# Side-chain swaps in a minibinder against a MerR family regulator

The target is a MerR family transcriptional regulator from Gammaproteobacteria, possibly a single domain of it.

Target sequence: MSEQRPPIEAIDVEEPEALTLYQVCSILELRTEVVCEWVAEGVVQPSGKRLGEWRFAPGQIVRARRARRLQRDLELNTESLPLVLDLLGELEQLRARLRLFEKRFLE

Starting binder sequence: MSDEEQLKLLKKLIKVARKLGKKKAESVIKNPKAQEVIEDLVVNVYVAKFALLSDPEEAEKLIEVAEKEVEEEEKKKQ

This is the structural model for those sequences.
């Protein structure tokens, strides 16, 4: 029943800061239970040993946004999310290398 | 390597990568959308790796890597 915490003040999302569980839930409009399930299934990986100590680095916040979109848009089950997210991440890294490769040959 | 040889190797790699994606998807809860997405992603990952290669021997090694991964996923089935 702690889902009624006021929205986080307009934090400049362009400044990378590690966020608490409450901040992640507020920014992504997710229930605490969903984010906890995601941590348990390996969808996201905060630092810290306990819920109150969890800190989500900017990369994990980006991963959480993607997980939310995937579950909403493609109706992927939670157990599929870590594999899909890891594959998407690898693909994006490879495509970034390809774009740099193309620029060198076209200059 | 000739353009035709490169296309032949790419076709072979895609076939192996599709099989790999199928095996990886079998290791998660059976969801038809998840299976299709995982297969497509694995294929796209390997196509991108292929596009970064410049040497035909590296293409054959990439295929061998994918084939070994299929074998590893098949062992996880048990």
């Amino acid at each position: 029943m702690s889902e009624q915490r006021p929205p986080i003040e307009a934090i400049d999302v362009e400044e990378p800061e590690a966020l608490t569980l409450y901040q992640v839930c507020s920014i992504l409009e997710l229930r605490t239970e969903v984010v906890c399930e995601w941590v348990a299934e390996g969808v996201v990986q905060p630092s810290g040993k306990r819920l109150g100590e969890w800190r989500f680095a900017p990369g994990q916040i980006v991963r959480a946004r993607r997980a939310r979109r995937l579950q909403r848009d493609l109706e992927l089950n939670t157990e599929s999310l870590p594999l899909v997210l890891d594959l998407l991440g690898e693909l994006e890294q490879l495509r970034a290398r390809l774009r740099l490769f193309e620029k060198r040959f076209l200059e | 390597m000739s353009d035709e040889e490169q296309l032949k190797l790419l076709k072979k790699l895609i076939k192996v990568a599709r099989k790999l994606g199928k095996k990886k998807a079998e290791s998660v809860i059976k969801n038809p959308k998840a299976q299709e997405v995982i297969e497509d992603l694995v294929v796209n990952v390997y196509v991108a790796k292929f596009a970064l290669l410049s040497d035909p021997e590296e293409a054959e090694k990439l295929i061998e890597v994918a084939e070994k991964e299929v074998e590893e996923e098949e062992k996880k089935k048990q």

Every structure here is computed, and every verdict on binding comes from a prediction of the interface, not from a measurement.

Variant 1. The binder's Ala34→Gln is predicted to move binding in neither direction. Ala34, in the second helix, only grazes the target's Leu76, Asn77 and Ser80. Glutamine lies against Leu76 and hydrogen-bonds to the backbone of Leu74 and Glu75. However, the binder's Val37 and Leu41 lose touch with the target's Val84, which may cancel the gain. The starting design remains the parent sequence, the best so far and the basis of the next variant.

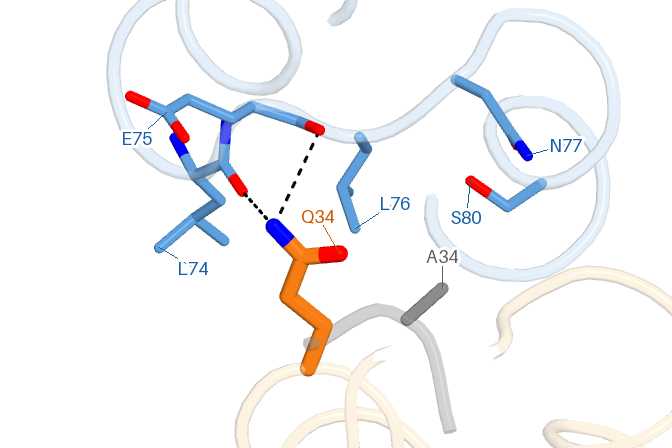
Ala34→Gln beside target residues Leu74 to Asn77 and Ser80, with the old side chain gray, the new one orange and the target's residues blue. These views use one predicted model apiece and draw its polar contacts as dashes; a bond that most other predictions lack is treated as absent in the text.

Variant 2. Following Asn44→Gln/Lys49→Arg, the modelled complex is more stable. Both positions lie in the binder's second helix. Gln44 keeps asparagine's contact with the target's Leu91 and, being a carbon longer, adds a hydrogen bond to Arg95. Arg49, like the lysine before it, forms a salt bridge with the target's Glu90 and rests on Leu94. The new hydrogen bond is a plausible source of the gain, but neither swap is tested alone. Both enter the parent sequence.

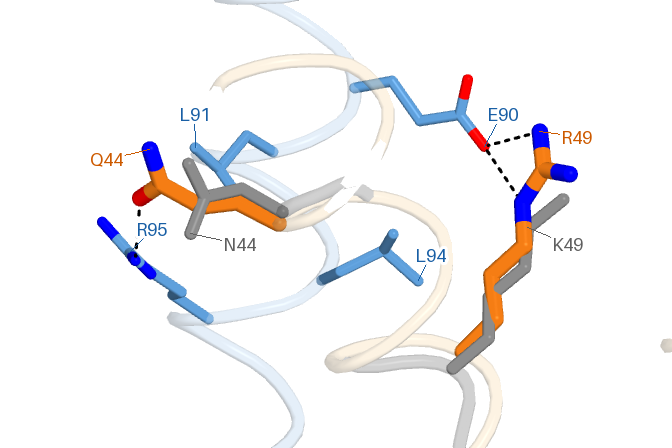
Asn44→Gln/Lys49→Arg with the target's Glu90, Leu91, Leu94 and Arg95.

Variant 3. Val28→Ala/Ile38→Thr is predicted to destabilize the complex severely, and no reliable binding arrangement emerges. In the parent sequence, Val28 of the first helix only skims the target, while Ile38 of the second sits against its Leu83 and Val84. Threonine offers those hydrophobic residues less carbon and a hydroxyl that prefers water. Shrinking Val28 could also loosen the binder's own fold, so the cause stays open. Neither swap is kept.

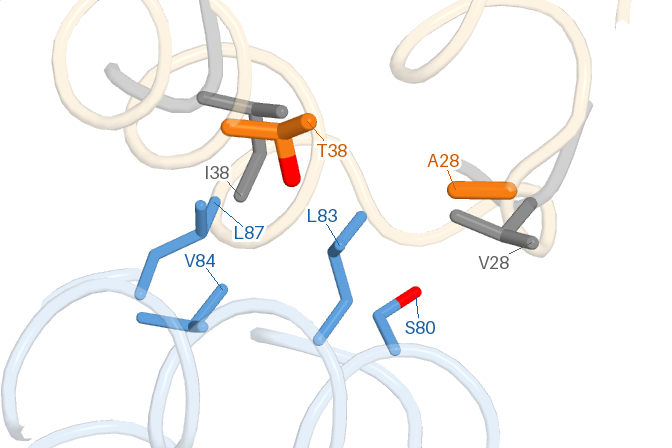
Val28→Ala/Ile38→Thr laid onto the parent's pose, near the target's Ser80, Leu83, Val84 and Leu87.

Variant 4. Applied to this binder, Ala48→Asn/Leu52→Asn is predicted to be highly detrimental, leaving no trustworthy model of the complex. Late in the second helix, Ala48 normally meets the target's Leu94, and Leu52 covers Arg97 and Leu98. Asparagine is polar and a poor helix former, so the pair probably suits neither this leucine-rich surface nor the helix that faces it. The parent sequence stands.

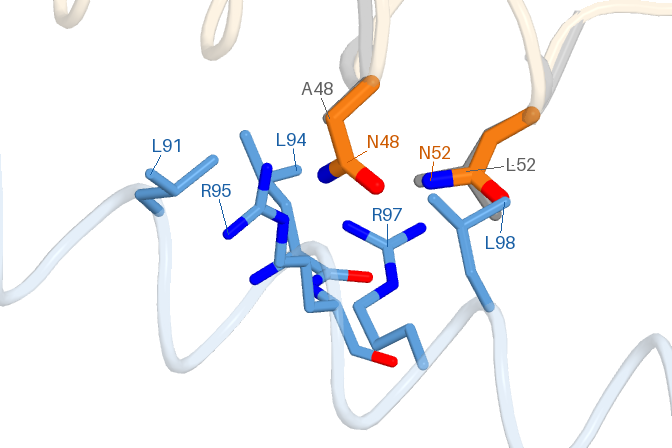
Ala48→Asn/Leu52→Asn superimposed on the parent's pose, with the target's Leu91, Leu94, Arg95, Arg97 and Leu98.

Variant 5. If Gln44→Glu is tested, it is expected to come out far behind the parent sequence. The contacts do not explain this: glutamate still touches the target's Leu91, and the hydrogen bond to Arg95 becomes a salt bridge. One possibility is that stripping water from a charge beside a leucine costs more than the ion pair returns. Gln44 stays.

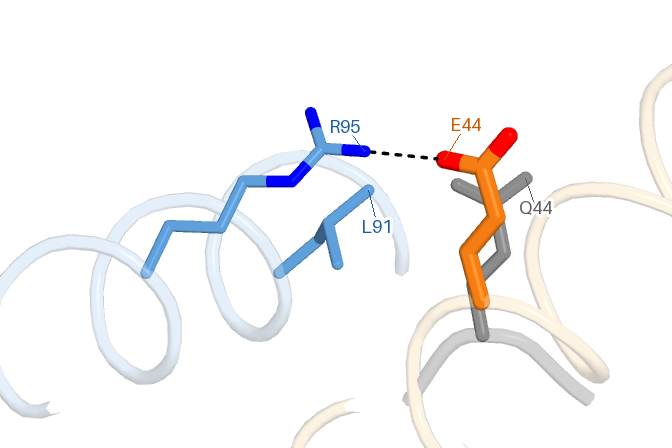
Gln44→Glu next to the target's Leu91 and Arg95.

Variant 6. Computed against the parent sequence, Val45→Leu/Ala48→Glu is strongly negative for binding, and the binder cannot be placed with any certainty. Val45 had rested on the target's Glu90 and Leu91, and Ala48 on Leu94. Leucine changes the shape of the first contact, while glutamate brings bulk and charge to the second, a site that appears to suit a small nonpolar group. Either may contribute, and both are dropped.

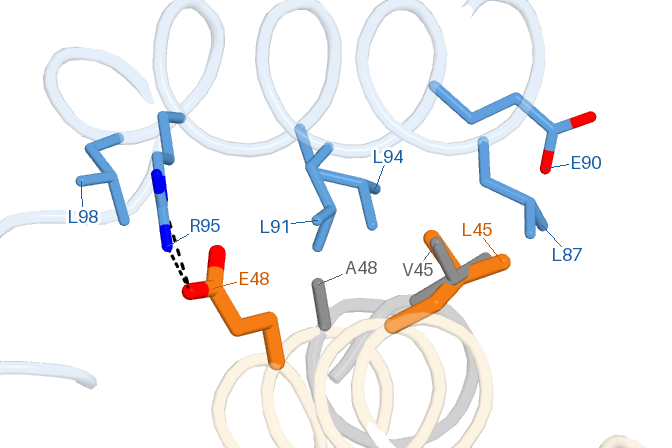
Val45→Leu/Ala48→Glu among the target's Leu87, Glu90, Leu91, Leu94, Arg95 and Leu98.

Variant 7. With Gln44→Ala/Leu52→Arg, predicted binding turns sharply downward, and no dependable complex is found. Alanine is too short to reproduce Gln44's contact with the target's Leu91 and cannot hydrogen-bond to Arg95. Arginine replaces a leucine that lay on the target's Leu98 and Arg97, so it may be repelled by a like charge. The two effects cannot be separated, and the parent sequence is unchanged.

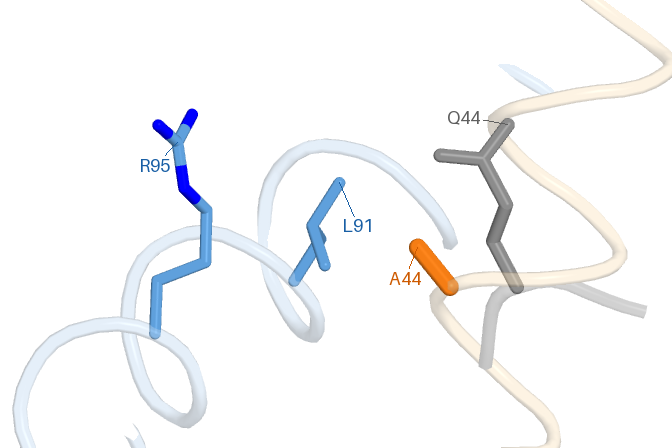
The Gln44→Ala swap, with the target's Leu91 and Arg95.

Variant 8. Following Leu41→Ala/Ala51→Pro, the complex is predicted to be far less stable, with its geometry left uncertain. Leu41, midway along the second helix, had nestled against the target's Leu87 and Leu88, and Ala51 against Leu98. Alanine removes most of a hydrophobic side chain. Proline has no backbone NH to donate and may distort the end of the helix. The pair is discarded.

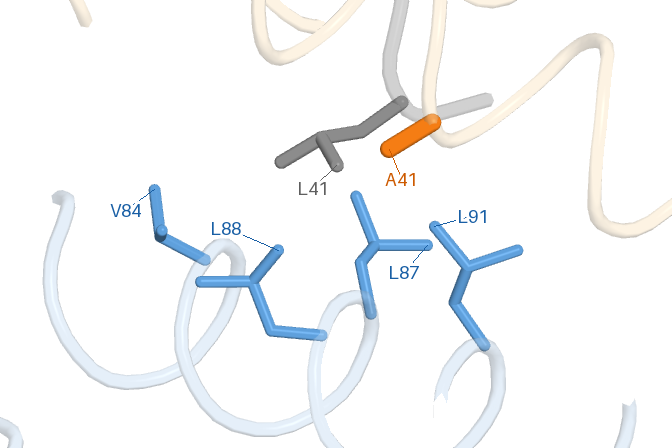
The Leu41→Ala swap, facing the target's Val84, Leu87, Leu88 and Leu91.

Variant 9. On its own, Arg49→Ile greatly destabilizes the computed complex, to the point that no credible placement remains. Arginine does two jobs here: its charged tip pairs with the target's Glu90, and its stem lies along Leu94. Isoleucine could supply only the nonpolar part, which suggests that the positive charge and long reach matter. The parent sequence keeps Arg49.

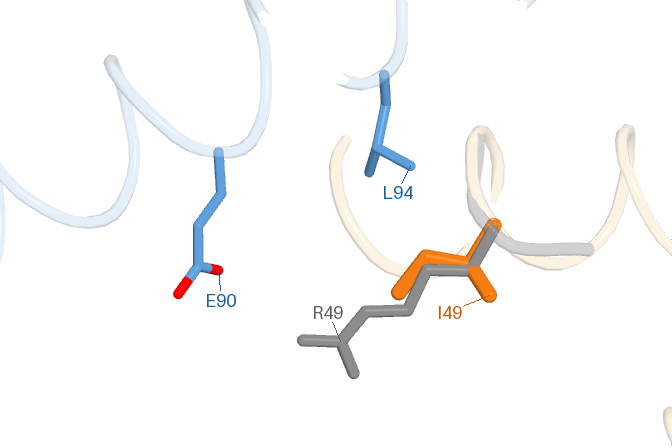
Arg49→Ile beside the target's Glu90 and Leu94.

Variant 10. Val37→Asp/Gln44→Met is predicted to be very harmful to binding, and the model settles on no convincing arrangement. Val37, early in the second helix, touches the target's Leu74 in the parent sequence, and aspartate would put a charge at that oily contact. Methionine could still lie on the target's Leu91 but lacks the amide that bonds to Arg95. Either change could account for the loss, and neither is adopted.

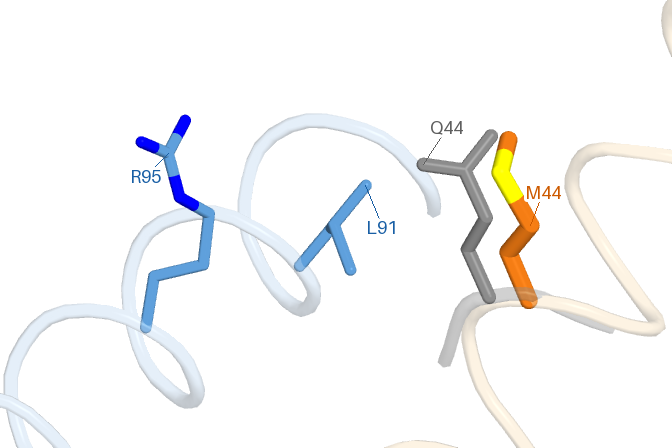
The Gln44→Met swap, near the target's Leu91 and Arg95.

Variant 11. In a test, Ile29→Thr/Val45→Ile is expected to finish ahead of the parent sequence. In the loop between the binder's helices, Ile29 had simply touched the target's Ser80. Threonine instead hydrogen-bonds to Asn77 and Glu79 and leans on the latter, fitting the polar character of this patch. Ile45 keeps valine's contacts with the target's Glu90 and Leu91 and extends to Leu87 and Leu94. Both changes look useful, though their shares are unknown, and both are carried forward.

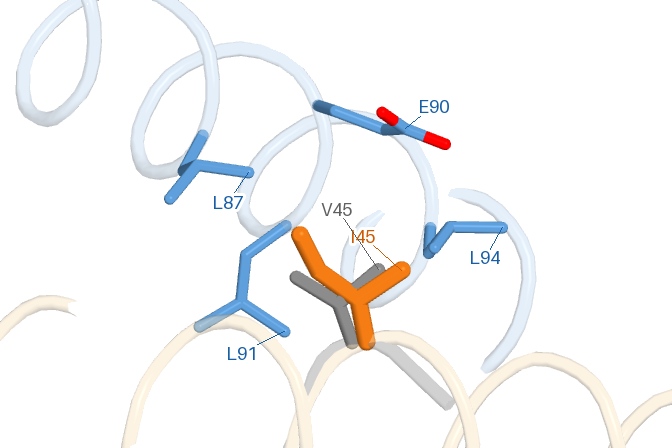
The Val45→Ile swap, surrounded by the target's Leu87, Glu90, Leu91 and Leu94.

Variant 12. Compared with the new parent sequence, Val37→Ile is computed to be flat for binding. Valine now touches the target's Leu76 and Val84, whereas isoleucine touches Leu74 and Leu76. The extra carbon seems merely to trade one hydrophobic neighbour for another, so Val37 is retained.

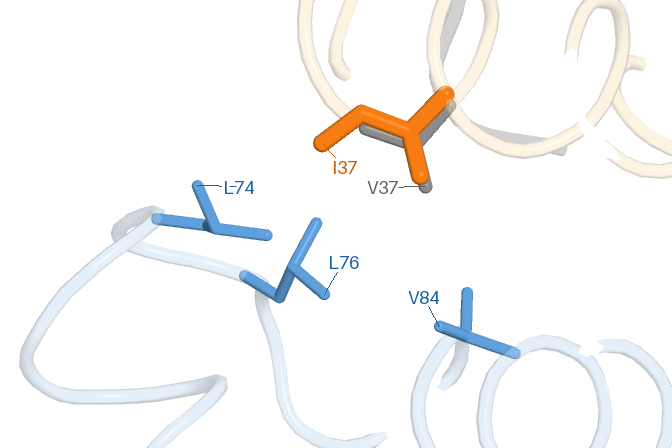
Val37→Ile with the target's Leu74, Leu76 and Val84.

Variant 13. For Gln35→Arg/Ile45→Leu, the predicted direction of binding is downward. Position 35, in the second helix, makes no lasting contact with the target as either residue. Leu45 keeps the target's Glu90, Leu91 and Leu94 but loses Leu87, and the binder's Arg49 slips off Leu94. Leucine branches one carbon farther from the backbone than isoleucine and may fit less well, although an indirect effect of Arg35 is not excluded. The parent sequence stands.

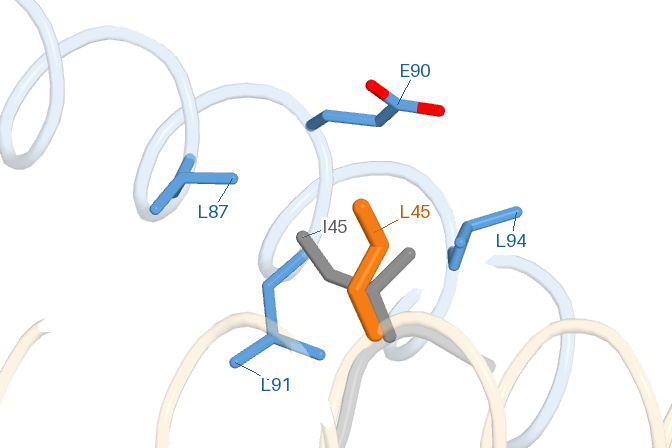
The Ile45→Leu swap, against the target's Leu87, Glu90, Leu91 and Leu94.

Variant 14. After Lys33→Tyr/Arg49→Glu, the modelled complex is much less stable. Lys33, at the start of the second helix, forms a salt bridge with the target's Glu75 in this parent, and tyrosine exchanges it for contact with Leu74. Glu49 still touches the target's Leu94 but sets a negative charge near Glu90, its predecessor's salt-bridge partner. The result agrees with a need for positive charge at position 49, as in variant 9, though the lost lysine may also count. Both swaps are rejected.

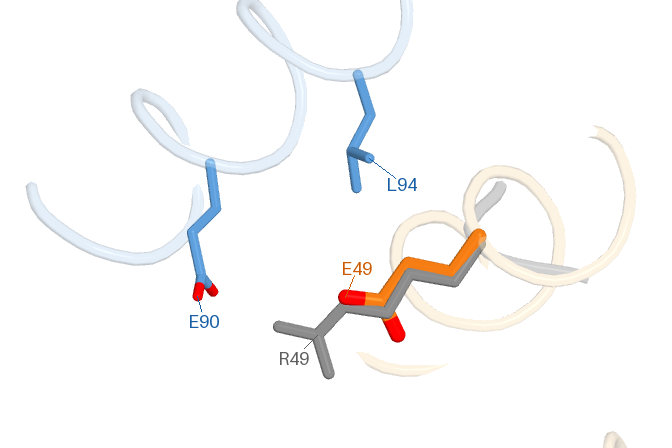
The Arg49→Glu swap, beside the target's Glu90 and Leu94.

Variant 15. Leu52→Ala is predicted to destabilize the complex markedly. Leucine covers the target's Arg97 and Leu98, while alanine only brushes Leu98. Since alanine is well suited to helices, the loss probably reflects missing hydrophobic contact at this end of the interface. Leu52 was also replaced in variants 4 and 7, and this single swap suggests that its removal contributed there. It stays in the parent sequence.

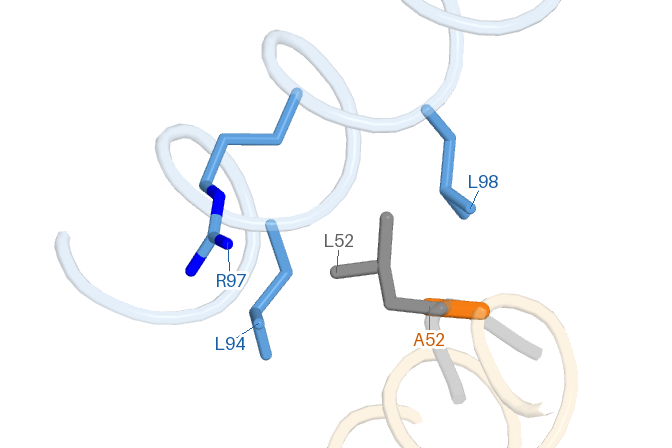
Leu52→Ala opposite the target's Leu94, Arg97 and Leu98.

Variant 16. Applied to the binder's loop, Asn31→Gln is predicted to be beneficial for binding. Asparagine hydrogen-bonds to the target's Asn77. The longer glutamine bonds to the backbone of Glu75 and Asn77 and lies against Leu76 and Asn77. The binder's Thr29 also gains contact with the target's Ser80, although Val28 leaves Leu83. The added reach apparently lets the amide meet exposed backbone groups in the target's loop. Gln31 joins the parent sequence.

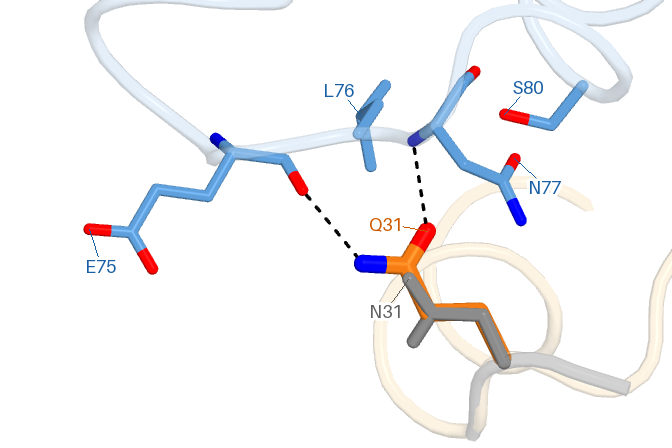
Asn31→Gln with the target's Glu75, Leu76, Asn77 and Ser80.

Variant 17. If tested, Lys24→Met/Ile45→Val is expected to come out about level with the parent sequence. In the first helix, methionine settles against the target's Leu83, which lysine hardly reaches. Val45 keeps the target's Glu90 and Leu91 but gives up Leu87 and Leu94. The gain may offset the loss, or both may be small, so the result does not establish that isoleucine is needed. The parent sequence is retained.

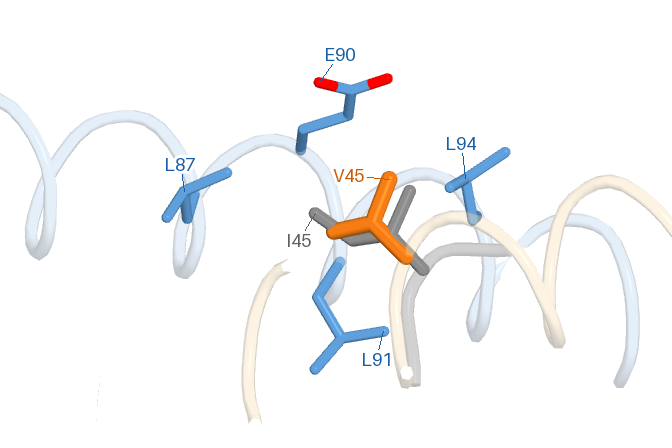
The Ile45→Val swap, with the target's Leu87, Glu90, Leu91 and Leu94.

Variant 18. Set against the parent sequence, Thr29→Tyr/Ile38→Met is computed to be strongly negative for binding. Tyrosine still touches the target's Glu79 and Ser80 but loses threonine's hydrogen bonds to Asn77 and Glu79, presumably because its hydroxyl sits too far out. Methionine keeps the target's Leu83 but shifts from Val84 to Leu87, and the binder's distant Ala51 parts from Leu98. Neither swap can be singled out, and neither is kept.

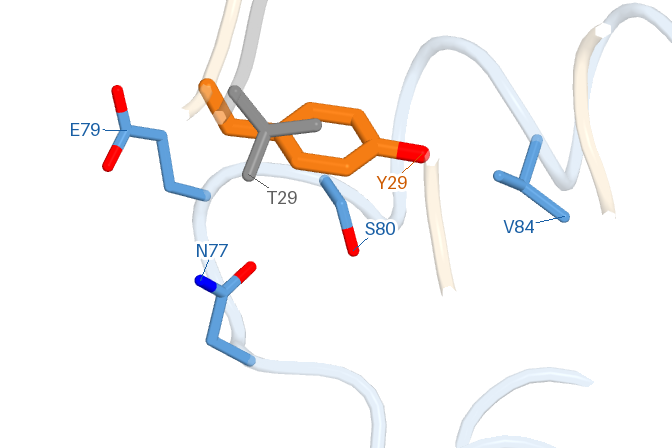
The Thr29→Tyr swap, near the target's Asn77, Glu79, Ser80 and Val84.

Variant 19. Leu41→Ala, this time alone, sends predicted binding steeply downward. Leucine fills the space against the target's Val84, Leu87 and Leu88, whereas alanine makes only glancing contact with the two leucines. The binder's Thr29 also loses its hydrogen bonds to Asn77 and Glu79, and new nonpolar contacts from Val28, Ala34 and Val37 fail to compensate. Leu41 thus appears to anchor the helix and help position the loop, and it is retained.

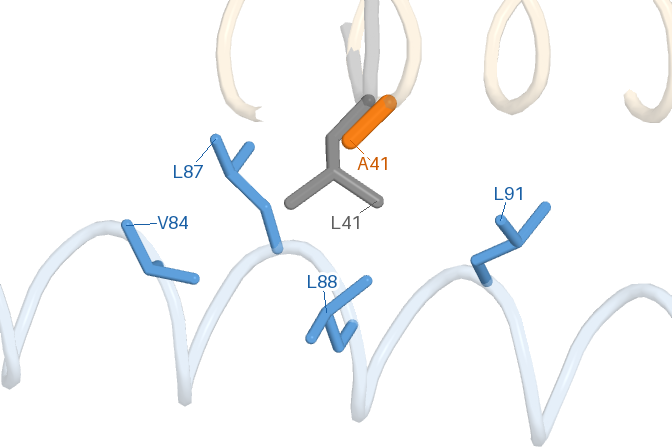
Leu41→Ala with the target's Val84, Leu87, Leu88 and Leu91.

The best design overall is variant 16, which carries Ile29→Thr/Asn31→Gln/Asn44→Gln/Val45→Ile/Lys49→Arg. It is predicted to bind far better than the starting design, and its interface is modelled with confidence.

Final binder sequence: MSDEEQLKLLKKLIKVARKLGKKKAESVTKQPKAQEVIEDLVVQIYVARFALLSDPEEAEKLIEVAEKEVEEEEKKKQ

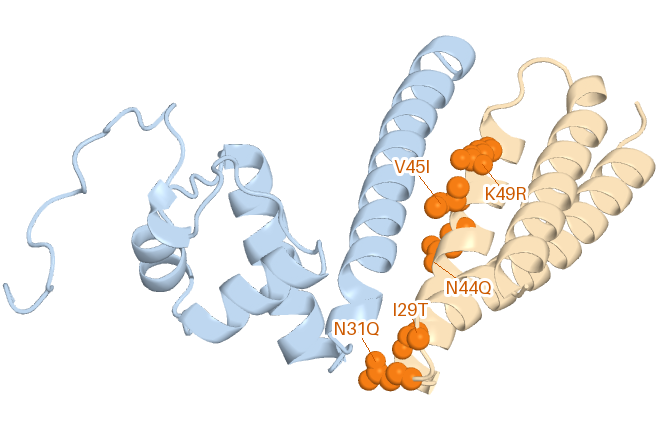
The whole final complex, with the target pale blue, the binder pale orange and the side chains that differ from the start as orange spheres.

Against this target, the predictions favor a helix that lays nonpolar side chains along the stripe running from Leu83 to Leu98. The binder's Leu41 and Leu52 have the clearest support, since trimming either to alanine is very costly in the models. Val37, Ile38, Val42, Ile45, Ala48 and Ala51 complete that face. Valine and isoleucine both appear acceptable at positions 37 and 45.

Around this core, the predictions favor polar groups of suitable length and charge. Position 49 appears to need a long, positive side chain for the target's Glu90, and position 44 does best with neutral glutamine reaching Arg95. In the binder's loop, Gln31 bonds to the backbone of the target's Glu75 and Asn77, while the small Thr29, supported only by paired swaps, meets Asn77 and Glu79.

The models argue against shrinking the leucine anchors, removing the positive charge at 49, or placing glutamate at 44, even though it forms a salt bridge. Less certainly, because these swaps come in pairs, they disfavor polar or charged residues at 37, 38, 48 and 52, methionine at 38, leucine at 45, tyrosine at 29 and proline within the binding helix.